Our target is the NusB/RsmB/TIM44 domain-containing protein from Mycoplasmopsis pullorum.

Here is its sequence: MSNAPKLKNRRKLRKELVQVVYSFMLFNEKVNHLRAFEEFDFLDREQIEFLKYLENNQQFFQNLIIKFCDQNWPWDRIDPVVRAILLVACVEFFRISQPKIVINEAIEMVKSFFIPESLEVNKYAKFVNAVLQNIYKLLVIYESKELAKQQK

And here is our starting minibinder: MEIDELIDELFELLEKNKHKAPSRITRKFRKMLEEAKSSGDSPESIELVKEAVKIMIVFGFLSGDELEDIVERILRFLRKR

Co-folded model of the target and the binder:
């Protein structure tokens, strides 16, 4: 009969992806899209492809995130839900042409997933914003250099 | 104890909502609550409870009213320290 509009559910689908990635971060594991499919009934084909892309590039995204952290912050010291939010946002930068939306949604997820009124909410919202702004600037520079090469 | 009552409620919420997360997540959650209960009225106990509540938030175990109540009780407990 009628179907719910897919566009209205985009925030929900993003939250589901963070839930899945968080489940791996809680155990300090690499994302595994096949195990995710086994463990989470709600994943659709697009979400599985998203997780597969993340899995194949996870070390690259982790290195990118760490580049913009303090040198004394190893990956394992970043809160597991923050790791999940950042990894999902990295993949979204490649799939969405609206980087402000990617950053805003990541900040909203920090606010959604931490205990309200904790000092950690403000700390991690600022951290996530700073890291993602810097990653995006780097990606813009890389894309500009690739376009210059193509025009030669 | 006030923390013990909260932990018992979190166990009840786990059992009500365990279908919303994979079994390995609910096992980790249960283990955290068991450890928190055995730690008594310690700072370690409240830290474990805060971590467990974060898992519940991420996986949607809490209604808005339940979350508000739990947060208020955690904040009250922290102020006594």
């Amino acid at each position: 009969m009628s179907n719910a509009p897919k566009l209205k559910n985009r925030r929900k689908l993003r939250k589901e992806l963070v839930q899945v990635v968080y489940s791996f971060m809680l155990f300090n594991e690499k994302v595994n899209h096949l195990r995710a499919f086994e463990e989470f009934d709600f994943l659709d084909r697009e979400q599985i492809e998203f997780l597969k892309y993340l899995e194949n590039n996870q070390q690259f995204f982790q290195n990118l995130i760490i580049k913009f952290c303090d040198q004394n912050w190893p990956w394992d010291r970043i809160d597991p839900v923050v790791r999940a939010i950042l990894l999902v946002a990295c993949v979204e930068f490649f799939r969405i042409s609206q980087p402000k939306i990617v950053i805003n949604e990541a900040i909203e997820m920090v606010k959604s997933f931490f205990i309200p009124e904790s000092l950690e909410v403000n700390k991690y919202a600022k951290f996530v914003n700073a890291v993602l702004q810097n990653i995006y600037k780097l990606l813009v520079i890389y894309e500009s250099k690739e376009l210059a090469k193509q025009q030669k | 104890m006030e923390i013990d009552e909260l932990i018992d409620e979190l166990f009840e919420l786990l059992e009500k909502n365990k279908h919303k997360a994979p079994s390995r997540i609910t096992r980790k959650f249960r283990k955290m609550l068991e450890e928190a209960k055995s730690s008594g009225d310690s700072p370690e106990s409240i830290e474990l409870v805060k971590e467990a509540v974060k898992i519940m938030i991420v996986f949607g175990f809490l209604s808005g009213d339940e979350l508000e109540d739990i947060v208020e009780r955690i904040l009250r407990f922290l102020r006594k320290r």

Every structure and outcome here is a computational prediction, untested by experiment.

## Variant 1

With Pro22Leu/Lys54Pro, the binder is predicted to grip the target far worse than the starting design, which remains our reference, the best design so far. Binder Pro22 sits in a loop against target Glu39 and Phe40, and leucine keeps only Phe40. In the binder's helix 3, Lys54 gives up a salt bridge to target Asp79. Proline also lacks the backbone hydrogen bond donor that helices rely on, so it may add strain.

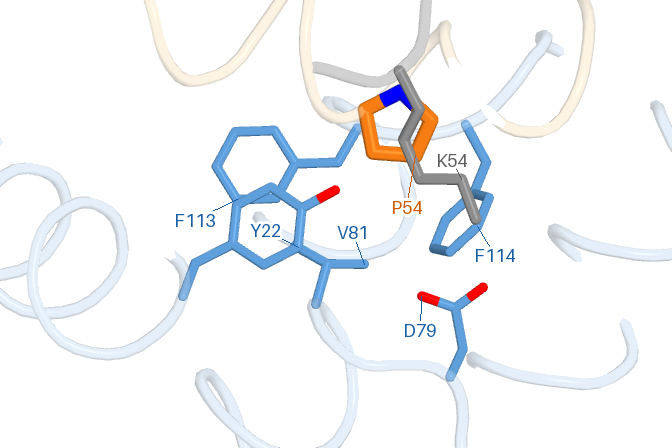
Lys54Pro near target Tyr22, Asp79 and Phe114, with the old side chain in gray, the new one in orange and target residues in blue. Dashes in these pictures mark polar contacts in a single prediction; the discussion ignores those that don't recur across predictions.

## Variant 2

Next is Arg24Gly/Val58Ile, and the prediction is probably a worse binder. Look at what Arg24 does from the binder's helix 2: it forms salt bridges with target Glu29 and Glu39, hydrogen bonds to Ser23 and lies against Phe27. Glycine merely grazes Phe27. At binder position 58, isoleucine keeps the backbone hydrogen bond to target Gln19 and much of the packing, so the missing arginine is the likelier cause.

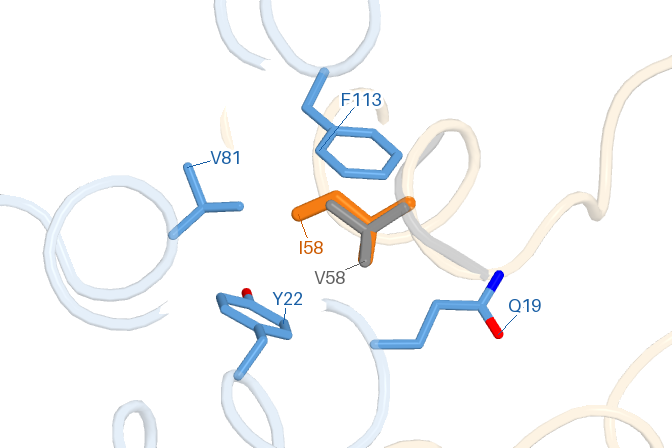
Val58Ile among target Gln19, Tyr22, Val81 and Phe113.

## Variant 3

In the modelled complex, Lys28Leu/Ile55Met binds more favorably than the reference. Leucine in helix 2 meets target Leu26 and Phe27 just as lysine did, but brings no charge to that greasy patch. Methionine in helix 3 keeps target Tyr22 and also reaches Leu26. Either change may improve the hydrophobic fit, and we carry both into the new reference.

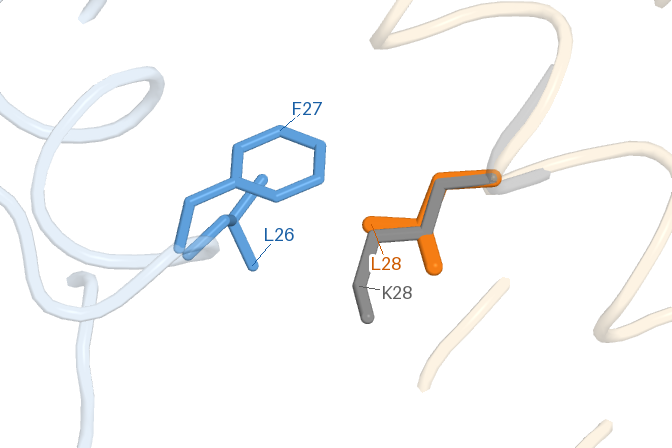
Lys28Leu beside target Leu26 and Phe27.

## Variant 4

The predicted effect of Lys54Thr/Phe59Tyr on binding is detrimental. Threonine still touches target Phe114 but cannot form the salt bridge to Asp79. Tyrosine, at the end of the binder's helix 3, gains a hydrogen bond to the backbone of target Gln19 while losing contact with Ser23 and Phe40. Each change gives something up, and this variant cannot separate their costs.

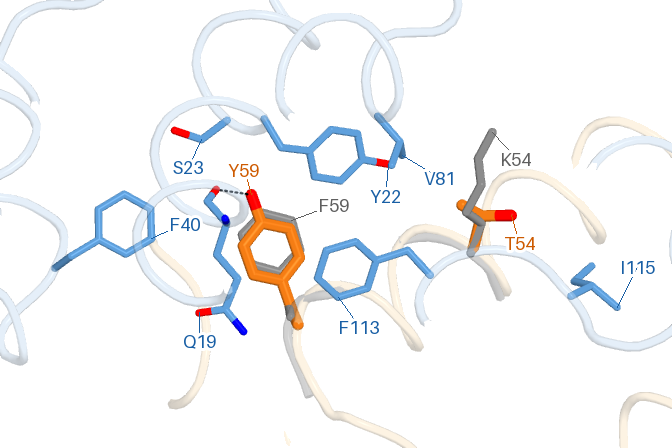
Phe59Tyr and Lys54Thr, with target residues including Gln19, Tyr22, Ser23 and Phe40.

## Variant 5

As a result of Pro22Asp/Val53Thr, computed affinity falls sharply. Aspartate loses target Phe40 and puts a negative charge beside target Glu39, whose salt bridge with binder Arg24 disappears. Charge repulsion is a plausible explanation. Threonine in helix 3 still meets target Ile115, although its hydroxyl may suit that nonpolar partner less well.

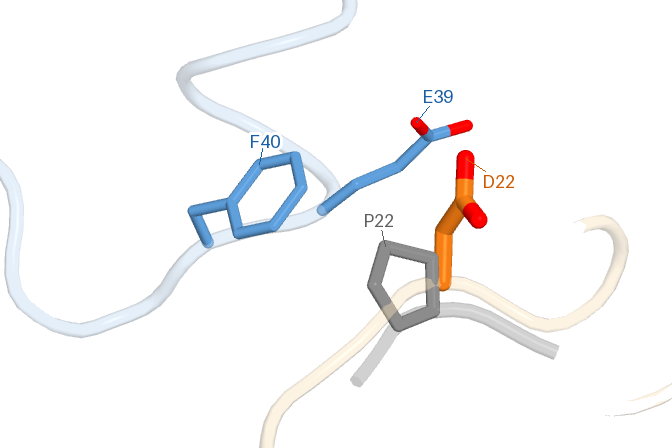
Pro22Asp next to target Glu39 and Phe40.

## Variant 6

The affinity predicted for Lys31Arg/Lys54Thr trails that of the reference. Neither side chain at binder position 31 makes lasting contact with the target, while threonine again gives up the salt bridge to target Asp79. Two weaker variants now share Lys54Thr, which suggests that this charge pair matters, though neither tests it alone.

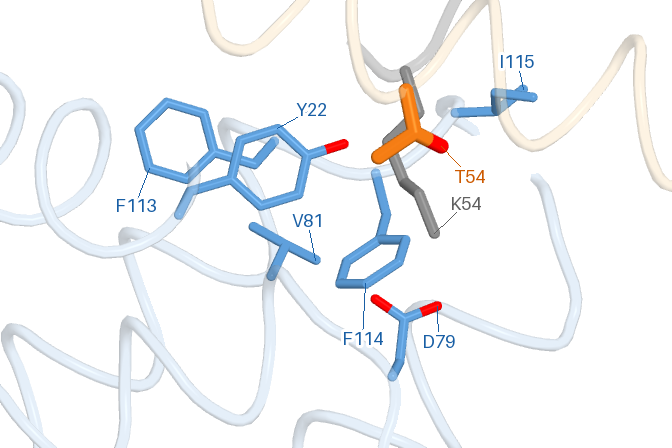
Lys54Thr, with target residues including Asp79, Val81 and Phe114.

## Variant 7

With Ile25Phe/Lys54Asp/Ile57Thr/Val71Leu, the expected grip is far weaker. In the reference, binder Ile25 touches target Ser23 and Phe27, while binder Lys54, Ile57 and Val71 meet target Asp79, Phe113 and Pro116, respectively. The variant cannot be placed reliably on the target, so we have no new contacts to read. An aspartate facing Asp79 could be repelled, but that is conjecture.

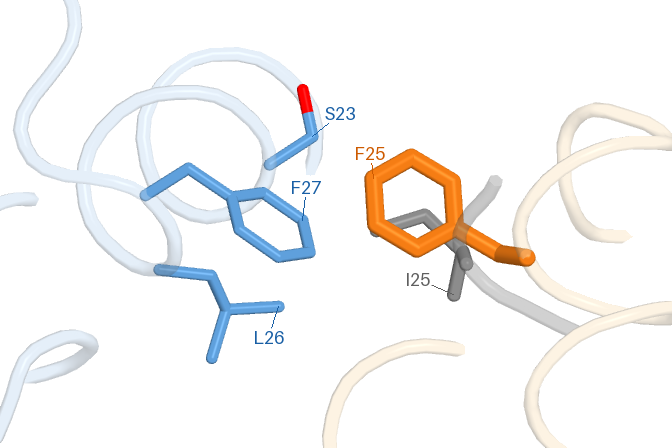
Ile25Phe with target Ser23, Leu26 and Phe27.

## Variant 8

For Ile25Val/Phe59Tyr/Gly60Asp/Ile74Val, the prediction is probably a better binder. The binder's loop residue Gly60 had no stable partner, whereas aspartate forms a salt bridge with target Lys15 and a hydrogen bond with Gln19. Binder Tyr59 hydrogen bonds to the target backbone at Gln19 and Ser23, this time keeping Phe40 as well. Binder Val25 trades target Phe27 for Leu26, and position 74 still only brushes target Ile115.

The new polar contacts are an appealing explanation, but we cannot credit any one change. All four enter the reference.

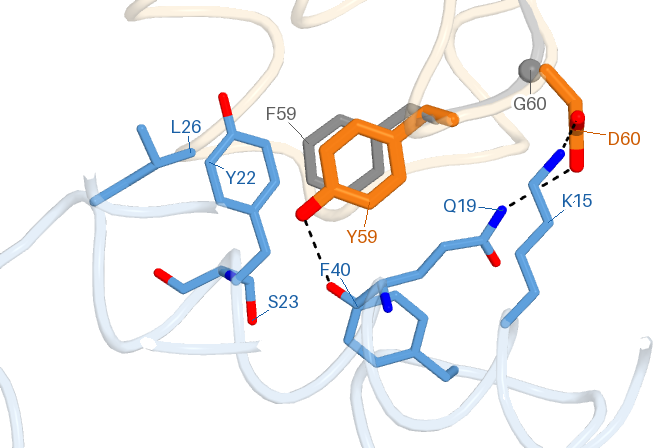
Phe59Tyr and Gly60Asp, with target residues including Lys15, Gln19, Ser23 and Phe40.

## Variant 9

Modelled with the target, Met32Lys/Leu78Glu binds more favorably than the reference. These positions, in helices 2 and 4, have no consistent target contact before or after. Elsewhere, binder Phe29 settles against target Leu26 and binder Lys54 against target Asp79, while binder Tyr59 loses its hydrogen bond to target Ser23. The contacts offer no clear explanation, so the benefit may be indirect. This becomes our reference.

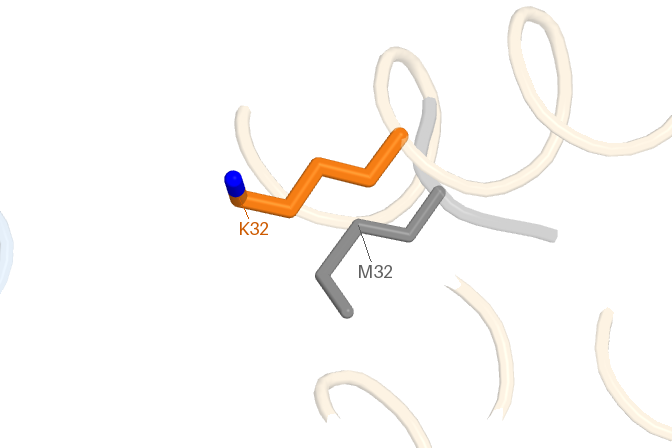
Met32Lys, with no target residue near enough to show.

## Variant 10

The computed effect of Arg24Met/Leu28Lys/Ile57Val/Tyr59Trp on binding is strongly detrimental. Methionine keeps target Phe27 but loses the salt bridges to Glu29 and Glu39. Lysine returns a charge to target Leu26 and Phe27, and valine no longer reaches Ile115. Tryptophan picks up target Ser23 and Leu26 at the expense of Phe40 and the hydrogen bond to Gln19. Several costs may be adding up.

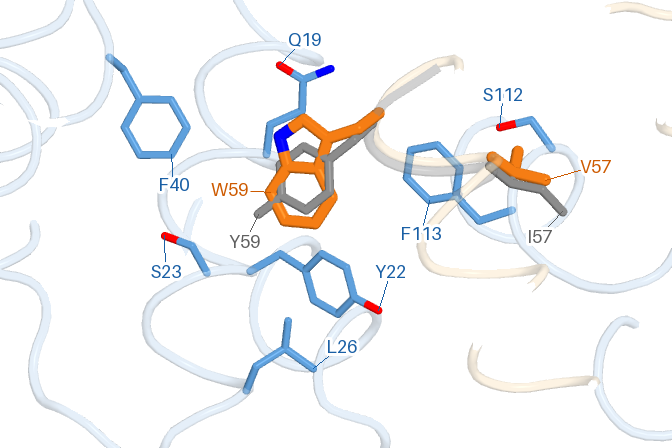
Tyr59Trp and Ile57Val, with target residues including Gln19, Tyr22, Leu26 and Phe113.

## Variant 11

As a result of Arg24Leu/Tyr59Lys, predicted affinity drops steeply. Leucine also keeps target Phe27 while leaving both glutamates without their arginine, so hydrophobic contact alone seems insufficient there. Lysine hydrogen bonds to target Gln19 and Ser23, but it has no ring and loses Phe40. The binder's Val25 and Phe29 lose their packing too.

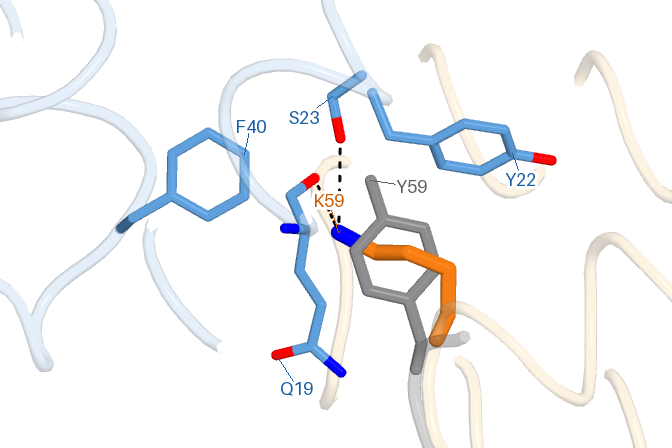
Tyr59Lys among target Gln19, Tyr22, Ser23 and Phe40.

## Variant 12

The affinity expected from Leu28Phe/Ile57Ala/Val71Tyr/Leu75Arg roughly equals that of the reference. Phenylalanine keeps target Phe27 but loses Leu26, and alanine keeps target Phe113 but loses Ile115. In the binder's helix 4, Tyr71 preserves contact with target Ile115 and Pro116, while binder Arg75 and Val74 now rest on Ile115. Gains may be offsetting losses, and the reference stays as it is.

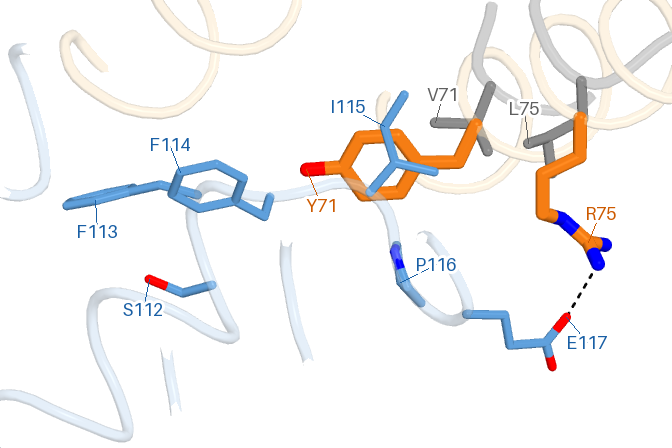
Val71Tyr and Leu75Arg beside the target stretch from Ser112 to Glu117.

## Variant 13

With Pro22Asn/Val25Tyr, the modelled grip is much worse. Both new side chains hydrogen bond to target Glu39, and tyrosine also bonds to Ser23 and touches Phe27 and Phe40. But proline's packing is gone, position 25 leaves target Leu26, and binder Arg24 loses its salt bridge to Glu39. The added hydrogen bonds apparently fail to pay for what they displace.

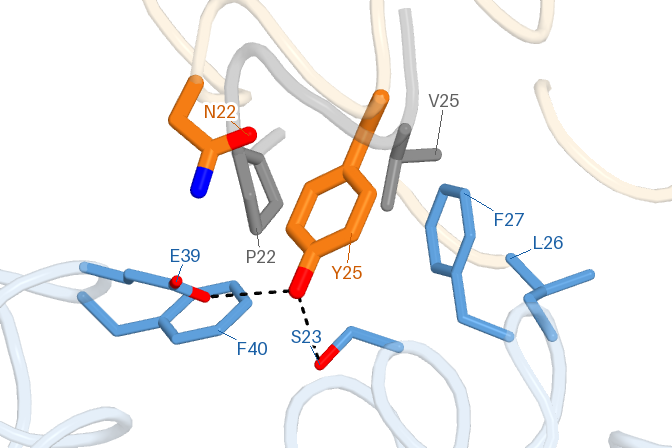
Val25Tyr and Pro22Asn, with target residues including Ser23, Phe27, Glu39 and Phe40.

## Variant 14

Now take Arg24Gln/Val53Ile/Tyr59Met/Val71Ile: by prediction, probably a worse binder. Glutamine stays on target Phe27 but, being neutral, forms neither salt bridge. Methionine preserves tyrosine's packing partners without its hydrogen bond to target Gln19. Binder Ile53 keeps target Ile115, while binder Ile71 loses it. The missing charge at position 24 is again a suspect.

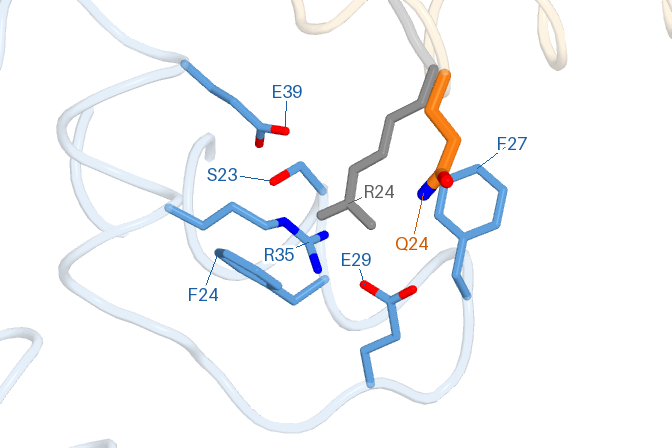
Arg24Gln, with target residues including Phe27, Glu29, Arg35 and Glu39.

## Variant 15

In the computed complex, Val58Phe/Tyr59Asn binds far less favorably than the reference. Phenylalanine reaches target Val18, but the backbone hydrogen bond from binder position 58 to target Gln19 is lost. Asparagine bonds to Gln19 yet gives up tyrosine's packing against target Gln19, Tyr22 and Phe40. The end of helix 3 seems to prefer its ring at position 59.

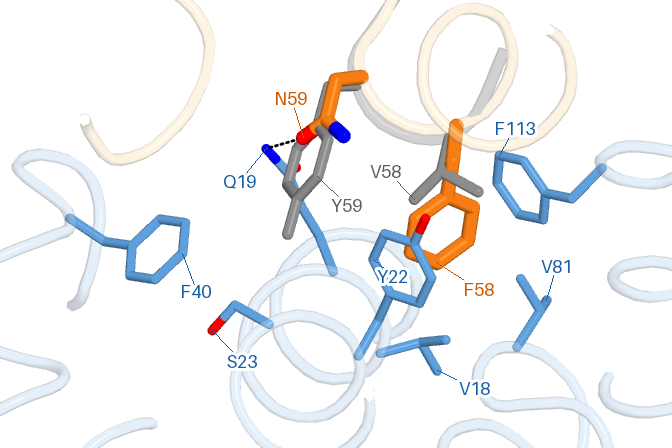
Val58Phe and Tyr59Asn, with target residues including Val18, Gln19, Tyr22 and Phe40.

## Variant 16

The effect of Arg24Lys/Tyr59Phe on binding is predicted to be unfavorable. Notice how conservative these changes are. Lysine keeps the salt bridge to target Glu29 but misses Glu39, perhaps because spanning both takes arginine's broader charged group. Phenylalanine retains the aromatic packing but has no hydroxyl for the backbone of target Gln19. Either loss could matter.

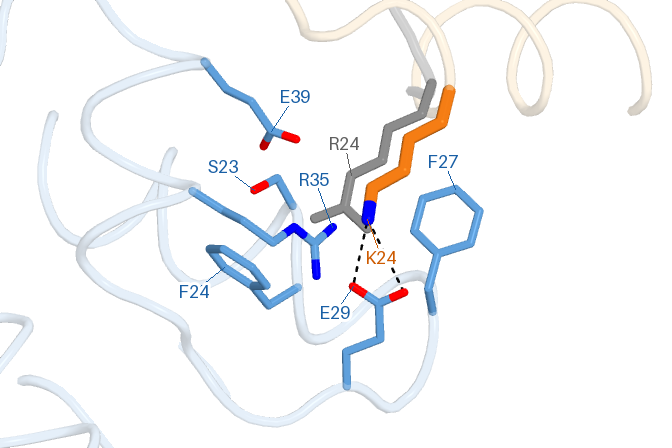
Arg24Lys, with target residues including Phe27, Glu29, Arg35 and Glu39.

## Variant 17

As a result of Leu28Ile/Val53Pro, modelled affinity decreases. Isoleucine, which branches closer to the backbone than leucine, loses target Leu26 and only skims Phe27. Proline hardly reaches target Ile115 and may distort helix 3, where binder Lys50 also loses that contact. Thinner packing at both hydrophobic patches is the likely cost.

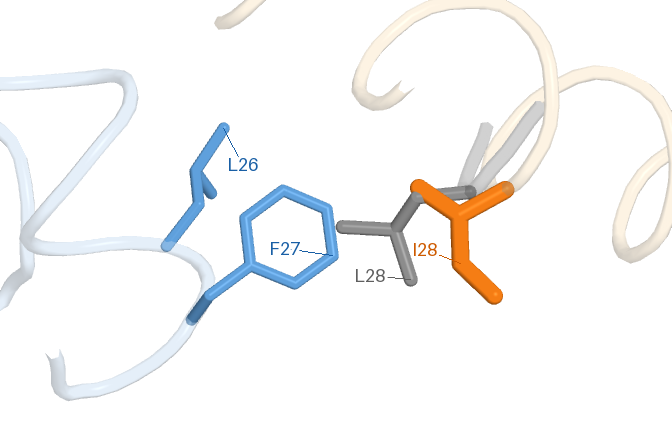
Leu28Ile beside target Leu26 and Phe27.

## What the predictions favor

The best design overall is variant 9, predicted to bind far better than the start, with a confidently modelled interface. It carries Ile25Val/Lys28Leu/Met32Lys/Ile55Met/Phe59Tyr/Gly60Asp/Ile74Val/Leu78Glu.

Here is its sequence: MEIDELIDELFELLEKNKHKAPSRVTRLFRKKLEEAKSSGDSPESIELVKEAVKMMIVYDFLSGDELEDIVERVLRFERKR

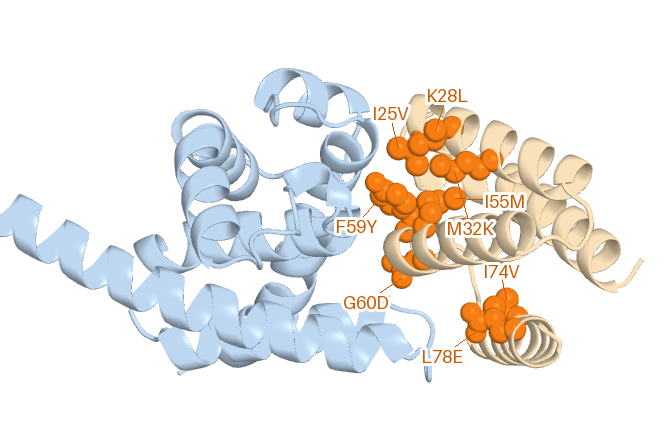
The whole final complex, with the target in pale blue, the binder in pale orange and side chains that differ from the start as orange spheres.

So what does this target want? Since the changes always come in groups, our answers for single positions are inferences. The predictions favor matched charges: binder Arg24 for target Glu29 and Glu39, binder Lys54 for target Asp79 and Glu120, and binder Asp60 for target Lys15.

They also favor well-fitted nonpolar side chains. Binder Pro22 rests on target Glu39 and Phe40, and binder Val25, Leu28 and Phe29 gather around target Leu26. Binder Met55 and Val58 meet target Tyr22, as does binder Tyr59, which combines ring packing with a hydrogen bond to target Gln19. Binder Val53, Ile57 and Val71 cover target Ile115, and positions 57 and 71 tolerate quite different sizes in at least one combination.

Finally, the predictions argue against replacing the binder's Pro22, Arg24 or Lys54, putting proline into helix 3, placing acids beside the target's acids, or trading established packing and salt bridges for extra hydrogen bonds.